A binder for this site on C-type lectin 4 from Pectinidae faced a mixed chemical problem. Aromatic and aliphatic side chains lay among serines, threonines and charged groups, spread over helix and loops. Covering nonpolar surface is generally favorable, but polar groups stripped of water need new partners.

Target sequence: MVFTVRLAVLWSALGLNVVQGCPNGWESFEGSCYFIPEIKEDWSASSTTCGLYHASLVEITNAREDNFVKHLVSKYHDGYSHDKYFWLGGTDSFVEGDWRWIGSDNLLTYTDWHHGEPNGHHDEDCLLGQLSDDHFDWKDNRCTSKYNFVCEIVEDGDGGHLIG

Starting minibinder, 81 residues: MVEVRIAIYRNANGEPVFMIQLKKNGRSRPSFVSPSLLRRFGLTPEEYRELEVARIREAEPELAEVFEEIFEAALRYLESQ

Computed backbone of the complex, before any changes:
């Protein structure tokens, strides 16, 4: 805590904006920091809430990250809330059927769709992670439903932080 | 190259939700405007505008004025509904 604050201030004075480690309460994985706020919001409010933390809704780009997010949501589910649904950063709101990550605007290339998803309804434009027993996969869902959500601070490709 | 994308959809209650996405140098910065969002955070339109404009200005100072104009246009549309 104190170490992190002092390091950030020192590096800013040298013209470097490098954060060493994750904020208190956030979990680290492969250079990113992750957090599940104890609140349920619709998708746009979830995205805005992550932005207040200088983060974005989680973007899952490979199987290792998907397994880590599964671990994170499972721990949240088992430890306190028993919630099974978590908003992710994907949407096809701009072009129906064209799923992109809202924070990066990259196409979804890695996916973990539940069998039969996405079901193609044009009013289900937001990406929802669902936990079932010890299984985690994705579905499209109405953006107006309120669920928990996963925030991510993404490491910049050149050692910087995502600036929110 | 700067790209601005705006999507408008209606939630289940018929309320409009504006999605405003700024993209520069491979980084995207989404912002949302809706009546439900303002009520949820307990913010006046002015307070929310100041918060979001400040966030954009910190990240991309040269885009802050353009973003503010787009944001205000979205707010005016919402007020006319």
């Amino acid at each position: 805590m104190v170490f992190t604050v002092r390091l950030a201030v020192l590096w800013s004075a040298l013209g470097l904006n490098v954060v060493q480690g994750c904020p208190n309460g956030w979990e680290s994985f492969e250079g990113s920091c992750y957090f599940i706020p104890e609140i349920k919001e619709d998708w746009s409010a979830s995205s805005t809430t992550c932005g207040l933390y200088h983060a974005s809704l989680v973007e899952i780009t490979n199987a290792r990250e998907d397994n880590f997010v599964k671990h994170l949501v499972s721990k949240y589910h088992d430890g306190y809330s028993h919630d099974k649904y978590f908003w992710l950063g994907g949407t096809d709101s701009f072009v129906e059927g064209d799923w992109r990550w809202i924070g990066s605007d990259n196409l979804l290339t890695y996916t973990d769709w539940h069998h039969g998803e996405p079901n193609g309804h044009h009013d289900e434009d937001c990406l929802l992670g669902q936990l079932s027993d010890d299984h985690f996969d994705w579905k499209d869902n109405r953006c107006t439903s309120k669920y928990n959500f996963v925030c991510e601070i993404v490491e910049d490709g050149d050692g910087g932080h995502l600036i929110g | 190259m700067v790209e601005v994308r705006i999507a408008i959809y209606r939630n289940a209650n018929g309320e409009p939700v504006f999605m405003i996405q700024l993209k520069k140098n491979g980084r995207s910065r989404p912002s949302f405007v809706s009546p439900s969002l303002l009520r949820r955070f307990g913010l006046t339109p002015e307070e929310y505008r100041e918060l979001e404009v400040a966030r954009i200005r910190e990240a991309e100072p040269e885009l802050a004025e353009v973003f503010e104009e787009i944001f205000e246009a979205a707010l005016r549309y919402l007020e006319s509904q």

All structures and outcomes here were computed, and the rankings express predicted interface quality without support from experiment. Each mutant was made from, and compared with, the incumbent, meaning the best design up to that point.

## Arg27 to Ala

Mutating the binder's Arg27 to Ala, in strand 3, left predicted affinity about the same. Arginine had only grazed target Val154, Asp156 and Leu162, whereas alanine rested against target Ser104 and Asp105. Binder Ser28 meanwhile lost its hydrogen bonds to the backbone of target Ile102 and Gly103. Gains and losses may have cancelled, and the starting design remained the incumbent.

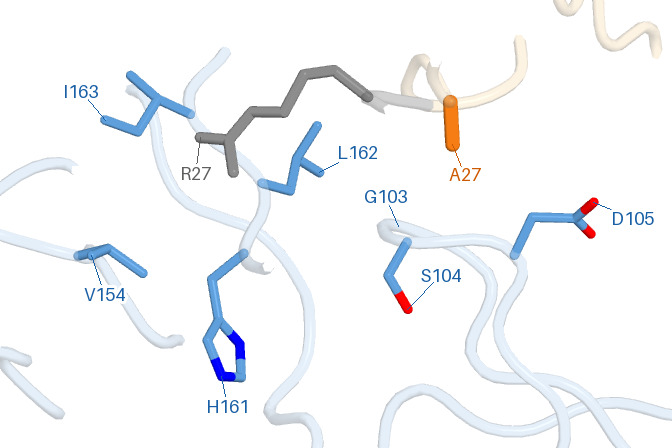
Arg27 to Ala, with the old side chain gray, the new one orange, and target residues including Ser104, Asp105 and Leu162 blue. Only one of the repeated predictions is pictured each time, with dashes for its possible hydrogen bonds; the discussion ignores those that don't recur across predictions.

## Arg5 to Asp

The mutant carrying Arg5 to Asp, in strand 1, ranked worse and was dropped. Arginine had lain against target Phe94 and formed a salt bridge with Asp105, despite the nearby positive charge of target Arg100. The mutant could not be placed reliably, but a short, negative side chain would plausibly lose the packing and repel Asp105.

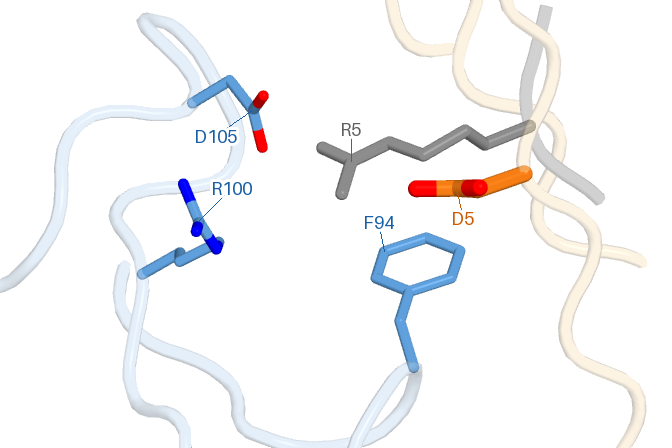
Arg5 to Asp, with target Phe94, Arg100 and Asp105.

## Phe41 to Gln

Predicted affinity decreased on changing Phe41 to Gln in helix 1, so phenylalanine stayed. Its ring had covered Ala45 and Thr48 on a target helix. No dependable binding geometry emerged for the mutant, leaving only the inference that a flexible amide suited those methyl-bearing residues less well than a broad ring.

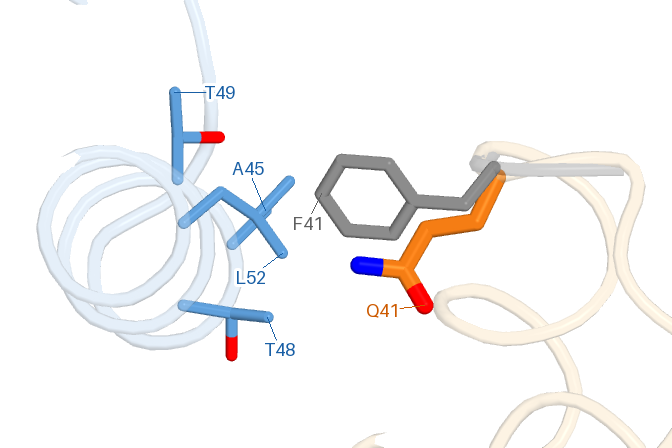
Phe41 to Gln, laid onto the incumbent's pose beside target Ala45, Thr48, Thr49 and Leu52.

## Arg5 to Leu

Changing Arg5 to Leu made the design less likely to bind, by the model, and arginine was retained. The mutant's position on the target was uncertain. Leucine could in principle pack against target Phe94 but could not pair with Asp105. Taken with the aspartate result, this suggested that the position needed arginine's positive charge, its reach, or both.

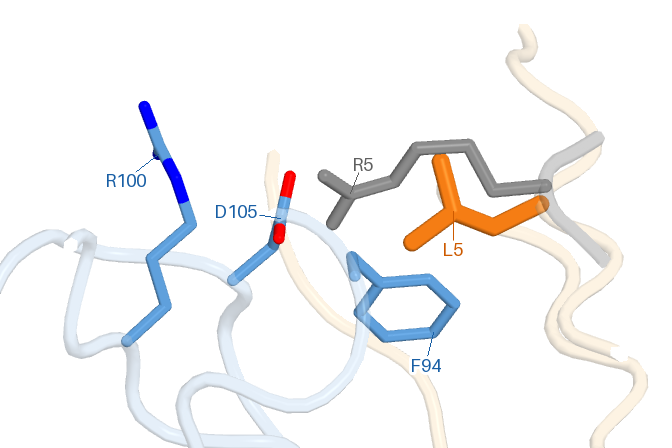
Arg5 to Leu, laid onto the incumbent's pose near target Phe94, Arg100 and Asp105.

## Gln21 to Leu

With Gln21 to Leu, in strand 2, predicted affinity increased greatly, and this mutant became the incumbent. Glutamine had touched target Phe94 and Asp105 and hydrogen-bonded to the backbone of Ile102. Leucine gave up that bond and packed against all of these residues.

Elsewhere, binder Ala7 met target Ser93 and binder Tyr9 met target Thr144, while binder Ser28 lost a backbone hydrogen bond to target Gly103. The likeliest reading was that a nonpolar side chain beside Phe94 and Ile102 was worth more than the hydrogen bonds surrendered.

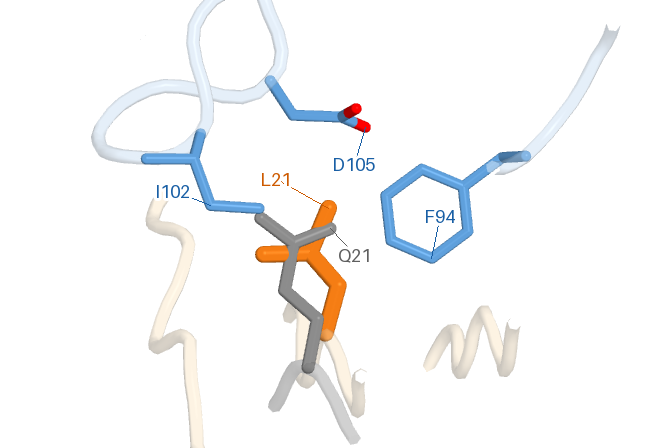
Gln21 to Leu among target Phe94, Ile102 and Asp105.

## Asn11 to Asp

Asn11 to Asp, in strand 1, ranked better and was carried forward alongside Leu21. Both side chains made only glancing contact with target Thr144, and a hydrogen bond between binder Tyr9 and target Ser44 disappeared. The mutation added negative charge with little change of shape, but the contacts did not explain the gain.

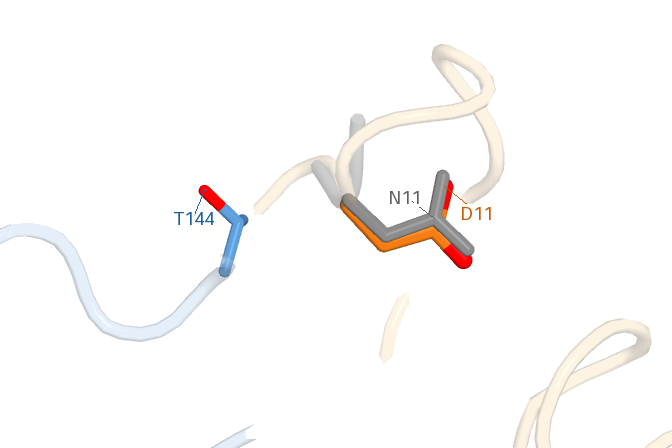
Asn11 to Asp beside target Thr144.

## Arg29 to His

The ranking was essentially unchanged by Arg29 to His, in strand 3, and the incumbent stood. Arginine had merely brushed target His161, and histidine found no consistent partner. There was apparently little interaction here to lose.

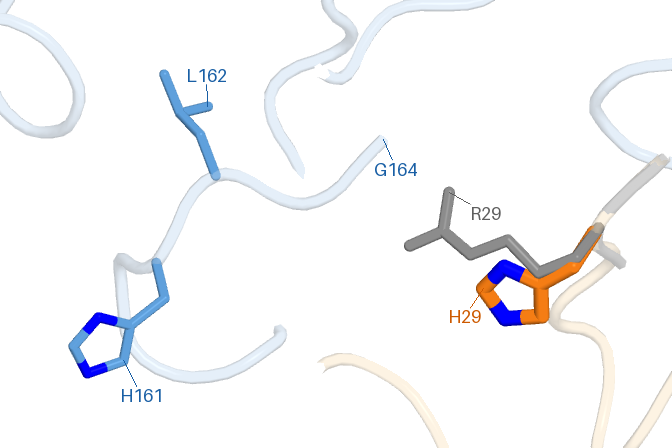
Arg29 to His, with target His161, Leu162 and Gly164.

## Phe41 to Leu

Predicted affinity was lower for Phe41 to Leu, which was discarded. Phenylalanine had rested on target Thr48, but leucine made no lasting contact, although binder Ser28 gained a hydrogen bond to the backbone of target Ile102. Since both glutamine and leucine fell short, the ring's size and shape probably mattered beyond its hydrophobicity.

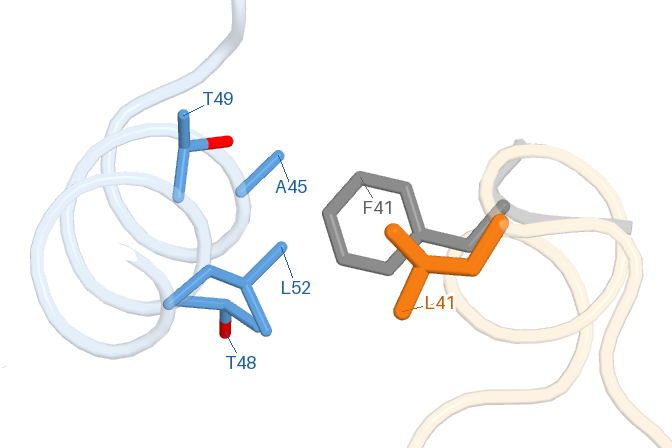
Phe41 to Leu opposite target Ala45, Thr48, Thr49 and Leu52.

## Ile6 to Met

The strand 1 mutant Ile6 to Met ranked worse and was not kept. Either residue scarcely reached target Phe94, and binder Tyr9 regained its hydrogen bond to target Ser44, so the contacts offered no clear cause. Beta-branched residues favor strands, and isoleucine may have supported the binder's own fold.

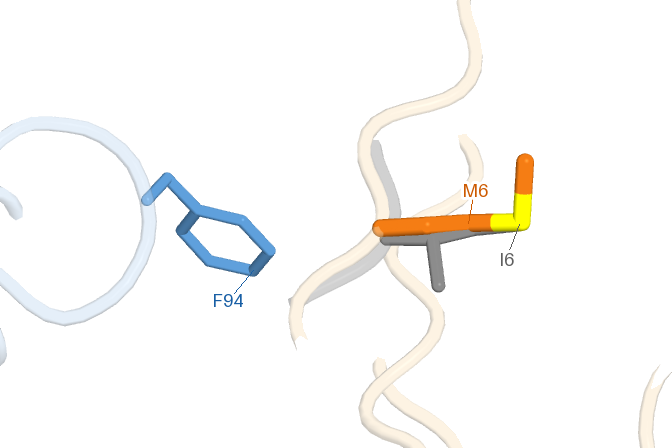
Ile6 to Met near target Phe94.

## Met19 to Gln

Met19 to Gln, in strand 2, gave higher predicted affinity and joined Leu21 and Asp11 in the incumbent. Methionine had contacted target Trp43, Ser93 and Phe94. Glutamine no longer packed against Trp43, but it stayed against Phe94 and hydrogen-bonded to Ser93. A side chain of similar length with a polar tip seemed to fit this boundary between polar and aromatic surface.

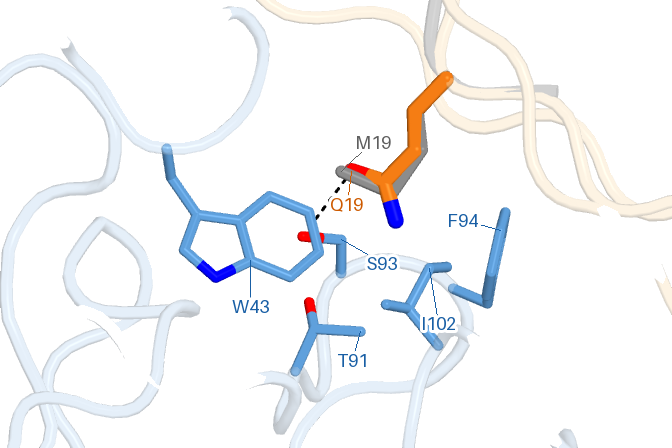
Met19 to Gln, with target residues including Trp43, Ser93 and Phe94.

## Ser28 to Leu

Predicted affinity decreased sharply with Ser28 to Leu, in strand 3, and serine was kept. In the incumbent, serine hydrogen-bonded to the backbone of target Gly103 and Ser104. Leucine instead touched target Ile163, the binder shifted, and binder Arg55 left target Gly51. A bulky group without a hydroxyl probably could not make the same close approach to the loop.

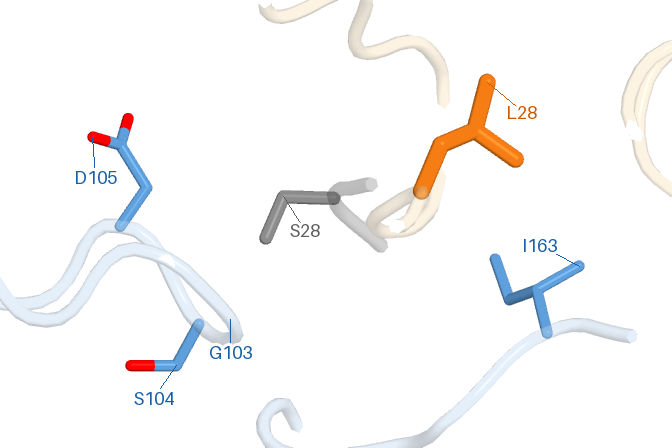
Ser28 to Leu, with target Gly103, Ser104, Asp105 and Ile163.

## Arg55 to His

Arg55 to His, in helix 2, ranked about level with the incumbent and was not adopted. Its contact moved from target Gly51 to His54. Binder Arg27 gained a salt bridge to target Asp156 and contact with Leu162, and binder Ser28 gained a backbone hydrogen bond to target Gly160. Extra contacts near the target's C terminus thus brought no evident benefit.

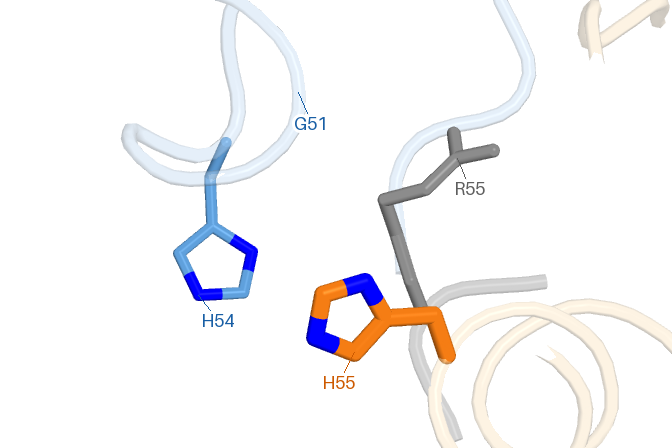
Arg55 to His beside target Gly51 and His54.

## Gln19 to Ile

By the model, Gln19 to Ile made binding less likely, so glutamine remained. Isoleucine preserved the contact with target Phe94 but could not supply the hydrogen bond to Ser93. Binder Arg55 also lost target Gly51, while binder Tyr9 bonded to target Ser44. Glutamine had now outranked both methionine and isoleucine, supporting the inference that its polar tip mattered.

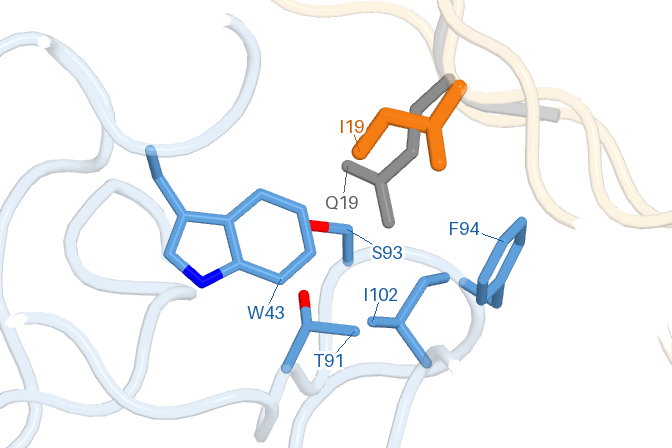
Gln19 to Ile, with target residues including Thr91, Ser93 and Phe94.

## Ser28 to Lys

The Ser28 to Lys mutant ranked far worse and was set aside. Lysine lay against target Ser104 without serine's hydrogen bonds to the Gly103 and Ser104 backbone. Charged and nonpolar replacements had both been costly, which pointed to a need for small size, perhaps together with the hydroxyl.

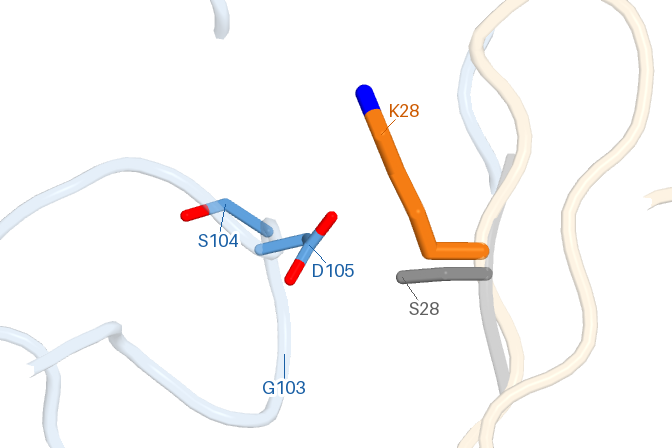
Ser28 to Lys beside target Gly103, Ser104 and Asp105.

## Ala7 to Glu

Mutating Ala7 to Glu, in strand 1, lowered predicted affinity, and the incumbent was unchanged. Both residues contacted target Ser93 and Phe94, but binder Tyr9 lost target Cys143 and binder Ser28 lost its bond to the backbone of target Ser104. The larger side chain may have disturbed the fit, and partly burying a carboxylate beside an aromatic ring may have added a desolvation cost.

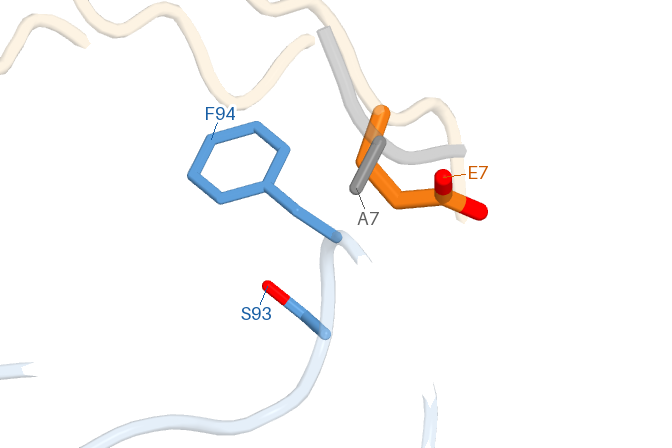
Ala7 to Glu next to target Ser93 and Phe94.

## Lys23 to Phe

Predicted affinity was much lower after changing Lys23 to Phe in strand 2, and lysine was retained. Phenylalanine still touched target Asp105, but lysine's salt bridge to it was gone. Among other changes, binder Ala7 lost target Ser93 and binder Tyr9 gained target Thr144. Covering a carboxylate while removing a positive partner was the probable penalty.

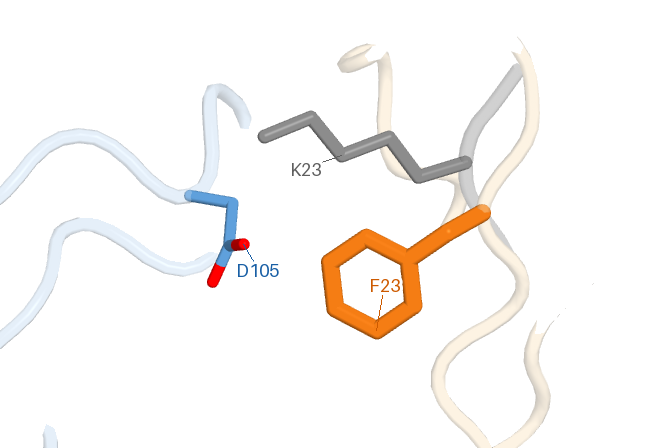
Lys23 to Phe beside target Asp105.

## The final design and what the predictions favored

The best design combined Gln21 to Leu, Asn11 to Asp and Met19 to Gln. It ranked far better than the start, and its interface was predicted with confidence.

Final sequence: MVEVRIAIYRDANGEPVFQILLKKNGRSRPSFVSPSLLRRFGLTPEEYRELEVARIREAEPELAEVFEEIFEAALRYLESQ

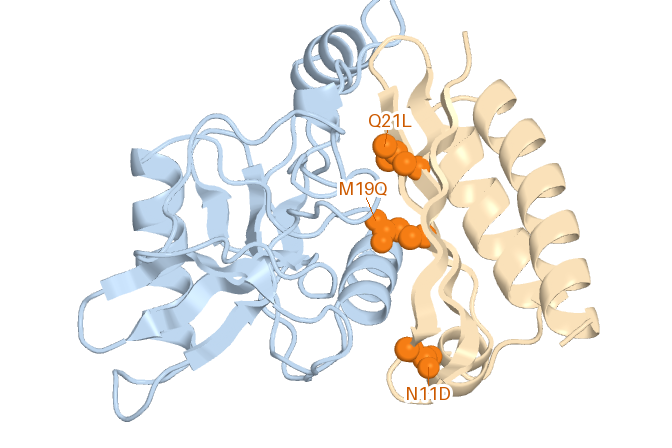
The final complex, with the target pale blue, the binder pale orange, and the side chains that differ from the start as orange spheres.

The predictions favored a strand surface matched closely to the target's loops. Around target Phe94, this meant a small residue at binder position 7, a nonpolar leucine at 21, and a glutamine at 19 able to hydrogen-bond to target Ser93. Binder Arg5 and Lys23 supplied long, positive partners for target Asp105, and a small serine at 28 fitted the backbone of target Gly103 and Ser104.

On the target helix, the predictions preferred the ring of binder Phe41 against Thr48. Binder Phe32 and Leu37 also packed there, and binder Arg40 paired with target Glu41, although none of these was varied. Aspartate was favored at binder position 11 for unclear reasons, while positions 27, 29 and 55 each tolerated the replacement tried.

The changes to avoid, by the model, were removing the positive charges facing target Asp105, enlarging binder Ser28, putting glutamate at 7 or methionine at 6, giving up the ring at 41, and making position 19 nonpolar.